Engineer: The target is a DUF3197 domain-containing protein from Deinococcus: MKIDEPLGVPGAPFDTLQAVQEVFTSAKVAGGQLIMITDQHGRRDQAQYAALIRVPGHAAELTAPAFGPQFGESGVLALRDLALWADTHGLVIKETVLSPGDFTRLVGEPDEAEVMRLIAAANPSDVGIYTTLPKKQDD

The starting nanobody, numbered sequentially along the chain, is: QVQLVESGGGLVQSGDSLRLSCTASGRKIRYYNVGWYRQAPGKRRELVADIDYLDRTKYADSVKGRFTISRDNTKDTVYLQMNSLKPEDTAVYYCNAKSESGKYDYWGKGTQVTVSS

The predicted pose of the binder on its target:
Amino acid sequence: MKIDEPLGVPGAPFDTLQAVQEVFTSAKVAGGQLIMITDQHGRRDQAQYAALIRVPGHAAELTAPAFGPQFGESGVLALRDLALWADTHGLVIKETVLSPGDFTRLVGEPDEAEVMRLIAAANPSDVGIYTTLPKKQDD
Amino acid sequence: QVQLVESGGGLVQSGDSLRLSCTASGRKIRYYNVGWYRQAPGKRRELVADIDYLDRTKYADSVKGRFTISRDNTKDTVYLQMNSLKPEDTAVYYCNAKSESGKYDYWGKGTQVTVSS
């Protein structure tokens, strides 16, 4: 499975969310998968996410790392909205946790074999996990 | 192709109210920073009010308490309610919409507001 260039803009949660929604505007996505990819950073309030979206009949799309508490309030809200978008449109939500090094390598230069391993290792997940993540712990 | 269309301008008397609308087509602006700017003849374009993608607002000192910016994301529309209008508010009013990263930055063509004494 080949990924040429990630969707969106690193560290820009809503620009990345909108890029996802625009790519799939005219596609039937029901029955596809959204795989949340996280390094968990070692603290819940610093987790970052990217997403791999697989829809029958469409090339797989990997997002830039732009979602989750690492990117502040915007990151939390965009992760929630991404998960809700997937749930509303009938995508099955899964999750893969990577080491920080593996995460960085994946989102920088996605390799076909690494993407296939990520898909094989993905676990079932639930939309509620992404709507209840803690806010960034700071100021 | 994205277009911003301002509407609601016109000729009114001092003390009147007007409501300007800025509606986007071709792309949703739900997560954009949107500002109203104005330019009177012989003057530089100035920020009047803005509303960010989290609905936080800022106003120029000259319009605080009289103008209110708001957003209706279901219509991809941003409003400027202008109360207690003064002749000094006479200008062409422009809408600007800018994405979170700045990658997308759009301007409308403007709508004329004229306030007679």

Analyst: All structures and binding effects here are model predictions, not measurements.

Engineer: Describe briefly what Y31M+E100V does to binding.

Analyst: A large predicted decline. The binder's Y31, in CDR1, touches target F14 and L17 and hydrogen-bonds to D81. Its E100, in CDR3, bonds to the backbone of F14 and D15. Neither new side chain can replace those bonds, which may be why the mutant finds no reliable pose.

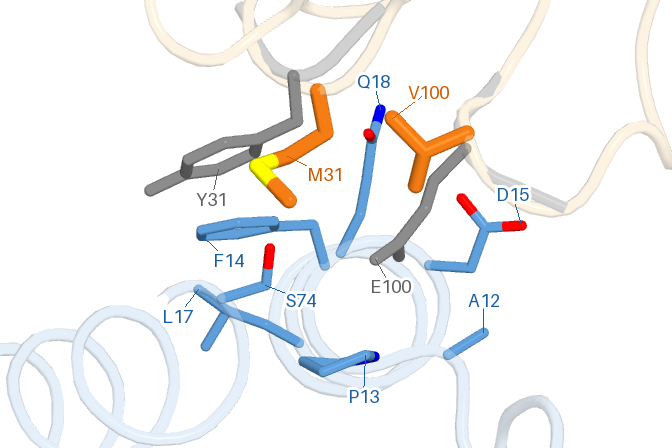
Y31M+E100V on the starting pose near target F14, D15 and L17, with old side chains gray, new ones orange and target residues blue. Throughout, dashed lines are the polar contacts of just the one model drawn; the text follows the consensus of the predictions, so the two can differ.

Engineer: Is L54R+E100Q something I'd regret ordering?

Analyst: Probably; predicted binding gets far worse. L54, in CDR2, only grazes target F14 and E73. The swaps put a long cation there and remove E100's charge beside target D15. The pose becomes uncertain, and the contacts don't say why.

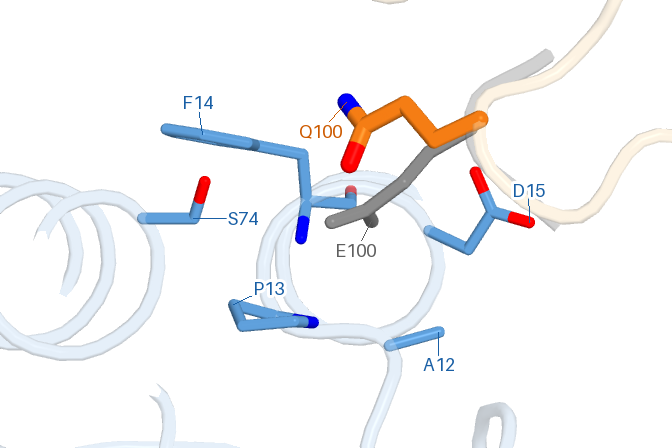
E100Q on the starting pose, near target A12, F14 and D15.

Engineer: With Y53Q, is binding tightened or loosened?

Analyst: Tightened, by the look of the prediction. In CDR2, Y53 rests against target F14 and bonds to S74. Glutamine gives up that bond but keeps the F14 contact, while binder L54 settles against F14 and E73. A slimmer side chain may let the loop sit closer. This becomes the reference.

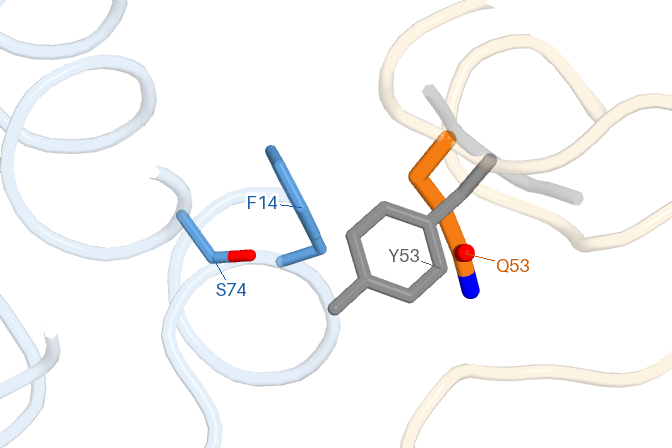
Y53Q beside target F14 and S74.

Engineer: Does R27Y+E100Q cost us anything?

Analyst: No, it is predicted to gain binding. In CDR1, R27's salt bridge to target E22 gives way to a tyrosine that lies against Q18 and Q21 and bonds to both. Q100 bonds to the backbone of target G11 and plausibly relieves repulsion from D15. The pose shifts: binder Y32 and S99 gain bonds to Q18 and D15, while K28 loses its bond to Q18 and L54 leaves F14. Neither swap can take sole credit, and both enter the reference.

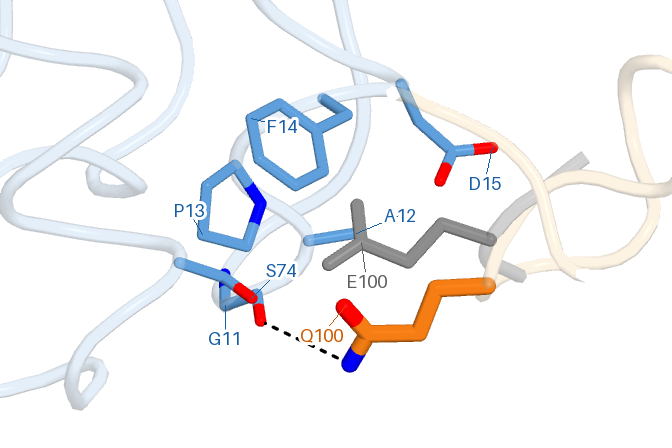
E100Q near target G11, A12 and D15.

Engineer: Before I put R30T+S101Y on the order sheet, does it hurt binding?

Analyst: Yes, predicted binding suffers badly, with no dependable pose. R30, in CDR1, touches target L77 near the like-charged R80. S101, in CDR3, touches V9 and bonds to D15 through both backbone and side chain. Tyrosine may be too big there, though threonine could share the blame.

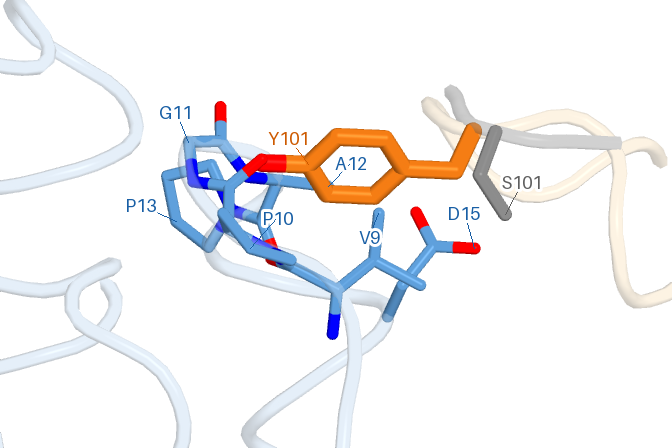
S101Y on the reference pose, near target V9 and D15.

Engineer: Sum up Y32D+Y106F for binding.

Analyst: A steep predicted decline. Y32 in CDR1 and Y106 in CDR3 both bond to target Q18. Aspartate is much shorter and phenylalanine lacks the hydroxyl, so both bonds are probably at risk. No clear pose emerges.

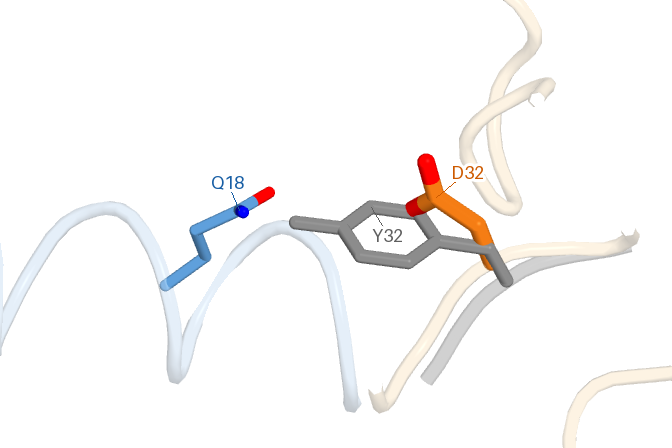
Y32D beside target Q18.

Engineer: Would I regret ordering R30S+Y106Q?

Analyst: Probably; binding is computed to be far worse, and the placement is uncertain. Serine removes the charge near target R80 but may not reach L77. Glutamine stays polar, yet may fall short of Q18, which Y106 reaches.

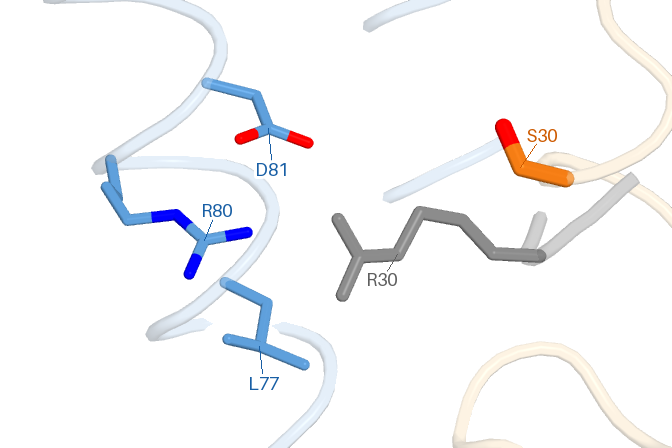
R30S near target L77, R80 and D81.

Engineer: Does Y27E+Y32Q tighten or loosen binding?

Analyst: It loosens it greatly, in the model. Q32 keeps the bond to target Q18, but E27 loses tyrosine's hold on Q18 and Q21 and sits near the acidic E22. Binder Y104 also loses contact with D15 and E22, and Q100 its bond to G11. Charge repulsion is a plausible contributor.

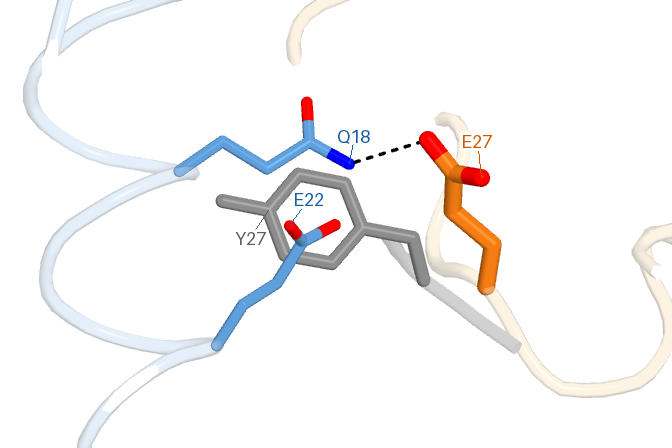
Y27E near target Q18 and E22, with the reference laid onto the mutant's pose.

Engineer: Is there a binding cost to Y27D+L54N?

Analyst: Yes, a heavy predicted one, with no settled pose. Aspartate replaces the ring against target Q18 and Q21 with another acid, probably unwelcome near E22. Asparagine also replaces the leucine touching E73, so the causes can't be separated.

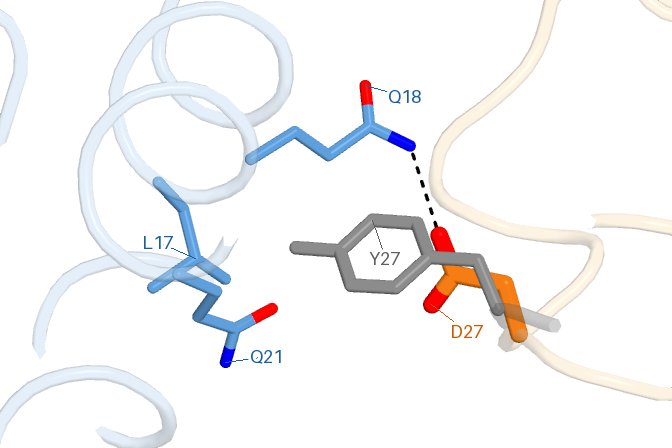
Y27D near target L17, Q18 and Q21.

Engineer: Before I order L54A+Y104L, does it hurt?

Analyst: Yes, predicted binding drops sharply. Y104, in CDR3, lies across target D15, Q18 and E22 and bonds to E22. Leucine has neither its flat face nor its hydroxyl, and alanine shortens the side chain touching E73. The model can't place this mutant reliably.

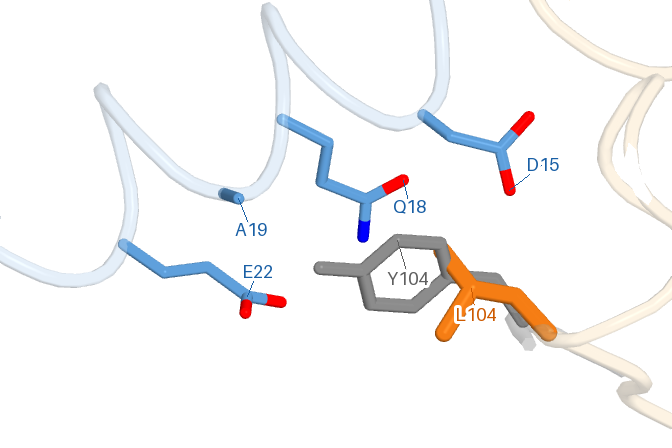
Y104L on the reference pose, near target D15, Q18 and E22.

Engineer: In brief, what does Y32F+Q100F do?

Analyst: It brings a large predicted decline and an uncertain pose. F32 lacks the hydroxyl for target Q18, and F100 puts a bulky ring where glutamine bonds to the backbone of G11. Both polar links may matter.

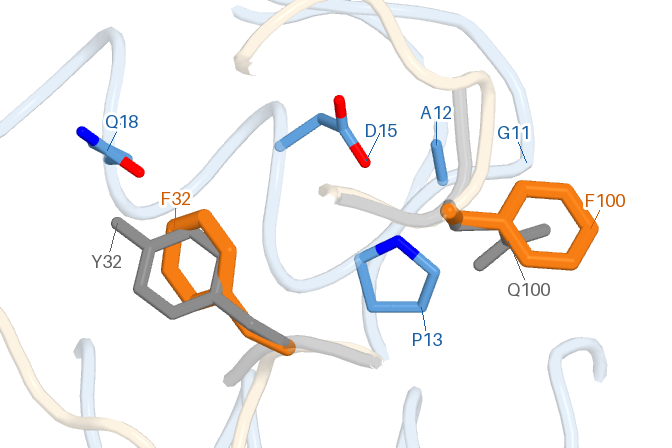
Y32F+Q100F on the reference pose, near target G11, A12, D15 and Q18.

Engineer: Is Y27H+S101G an order I'd regret?

Analyst: Probably; expected binding is much worse, without a trustworthy pose. Histidine may not span target Q18 and Q21 as tyrosine does. Glycine removes the hydroxyl bonding to D15 and could make CDR3 floppier.

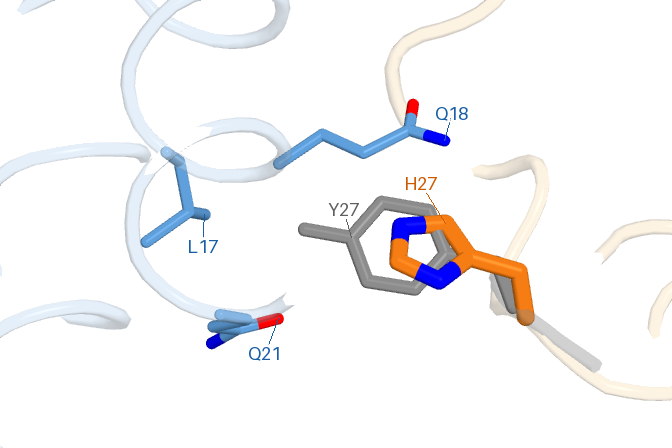
Y27H on the reference pose, near target Q18 and Q21.

Engineer: With Y27F+Y31P, tighter or looser?

Analyst: Much looser, the prediction suggests, and no pose stands out. F27 keeps a ring but has no hydroxyl for hydrogen bonding. Proline removes Y31's ring from target F14 and L17, along with its bond to D81, and may distort CDR1.

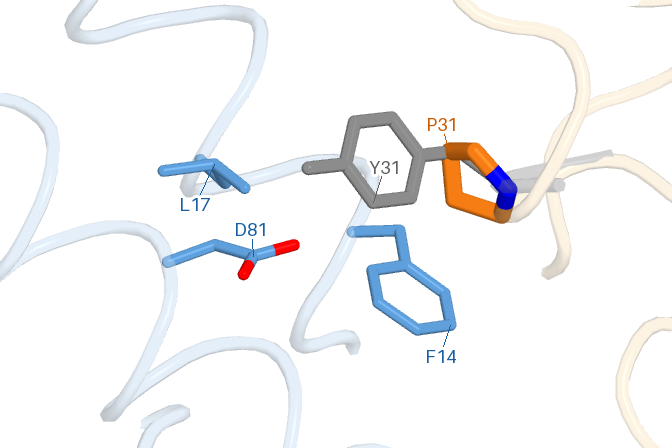
Y31P on the reference pose, near target F14, L17 and D81.

Engineer: Does Y32F+Y104S cost us binding?

Analyst: Yes, the modelled loss is large. F32 still touches target Q18 but no longer bonds to it, and S104 makes no lasting contact where tyrosine covers D15, Q18 and E22. The pose shifts, with binder Y27 trading Q21 for E22 and Q100 trading G11 for F14. The new bonds apparently don't compensate.

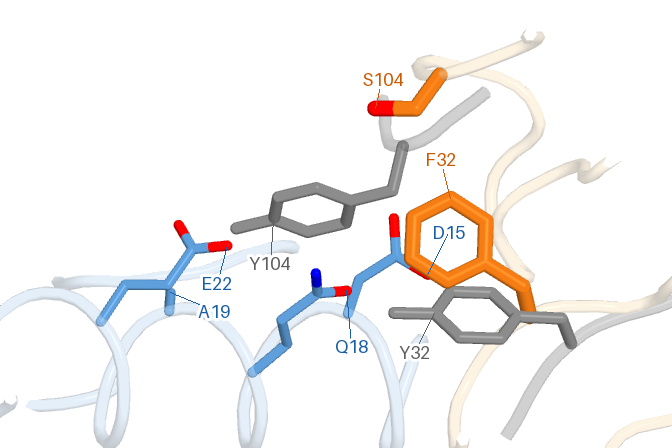
Y32F+Y104S near target D15, Q18 and E22.

Engineer: Before Y27R+R30Y goes on the sheet, does it hurt binding?

Analyst: No, it is predicted to help. The restored R27 now bonds to target Q18 and Q21. Y30 trades arginine's L77 contact for one with F14 and bonds to R80 and D81. Replacing a like charge beside R80 with a bonding partner plausibly helps, although binder K28 now sits near R80 and neither swap is isolated. This pair joins the reference.

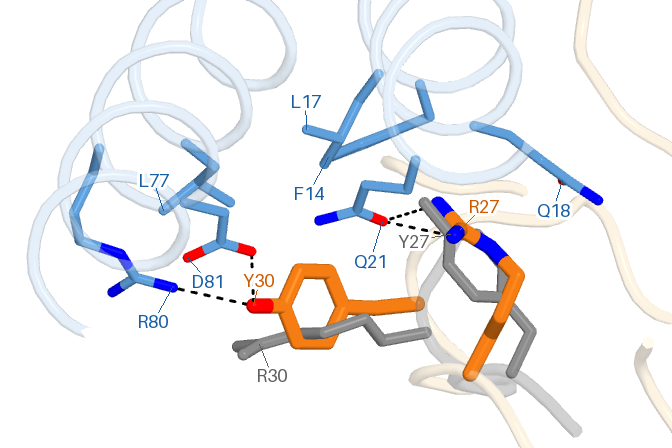
Y27R+R30Y near target F14, Q18, Q21, R80 and D81.

Engineer: Give me the short verdict on Y104K.

Analyst: A large predicted decline, with no convincing pose. Lysine might seem suited to the acidic target residues D15 and E22, but charge apparently can't replace a ring lying across them and Q18.

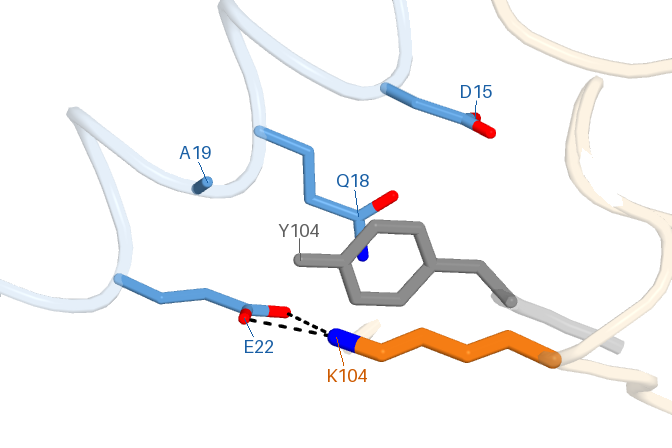
Y104K near target D15, Q18 and E22.

Engineer: Would I regret Y104L by itself?

Analyst: Probably; predicted binding again gets far worse, and the pose is unresolved. Hydrophobic bulk alone seems insufficient over target D15, Q18 and E22. Tyrosine's shape, its bond to E22, or both, appear to be needed.

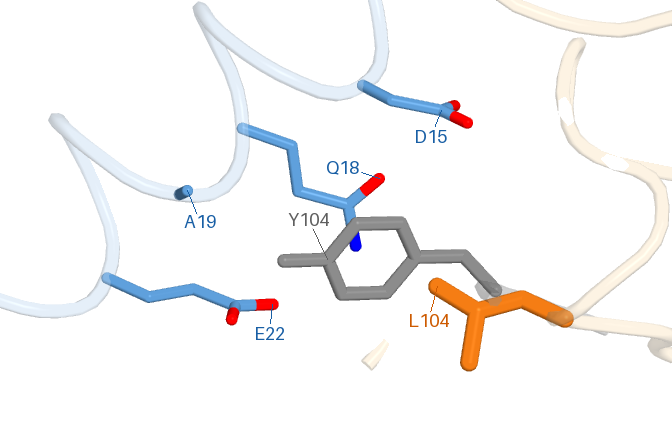
Y104L near target D15, Q18, A19 and E22.

Engineer: With Q53W, is binding tightened or loosened?

Analyst: Loosened, going by the model. Tryptophan touches target F14 just as glutamine does, but binder Q100 leaves G11 for F14 and S74. As with the original tyrosine, a large ring seems to suit this spot less well.

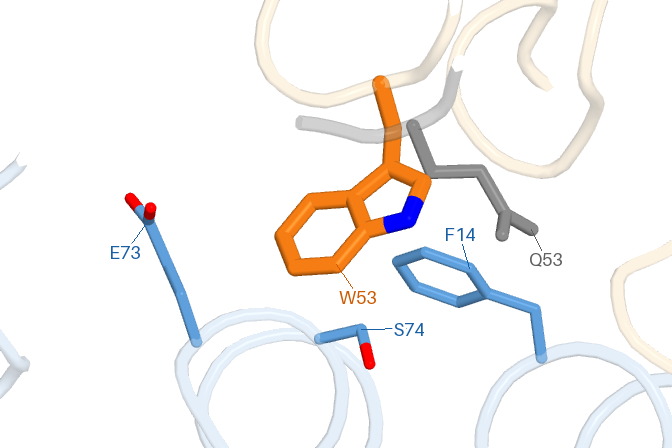
Q53W near target F14, E73 and S74.

Engineer: Which design comes out best overall?

Analyst: The one carrying R30Y+Y53Q+E100Q, with position 27 back at arginine. It has a confidently modelled interface and is predicted to bind far better than the start: QVQLVESGGGLVQSGDSLRLSCTASGRKIYYYNVGWYRQAPGKRRELVADIDQLDRTKYADSVKGRFTISRDNTKDTVYLQMNSLKPEDTAVYYCNAKSQSGKYDYWGKGTQVTVSS

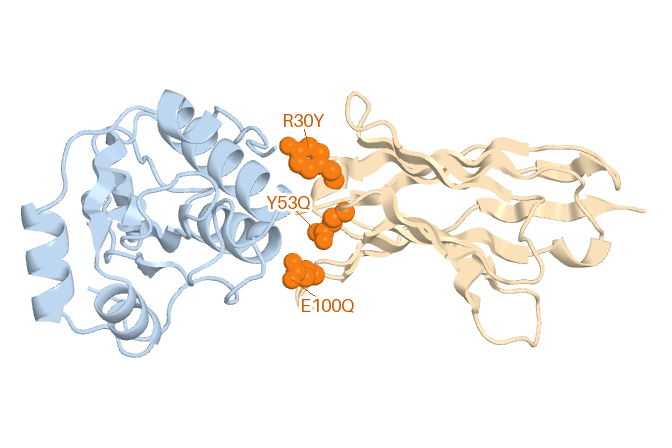
The final complex, with the target pale blue, the binder pale orange and side chains that differ from the start as orange spheres.

Engineer: What does this target want from a binder?

Analyst: The predictions favor covering target F14 with binder Y30, Y31 and a slim Q53, with both tyrosines also bonding to D81. Target Q18 takes hydrogen bonds from Y32, Y106 and a long side chain at 27, arginine or tyrosine. Around target D15 they favor neutral polar residues: S99, Q100 and S101. Binder Y104 should stay across D15, Q18 and E22, since single swaps to lysine or leucine each weaken predicted binding greatly.

Avoid large rings at 53. On the weaker evidence of paired swaps, also avoid acids at 27, short side chains at 30, and stripping the hydrogen-bonding groups from 31, 32, 100, 101 or 106.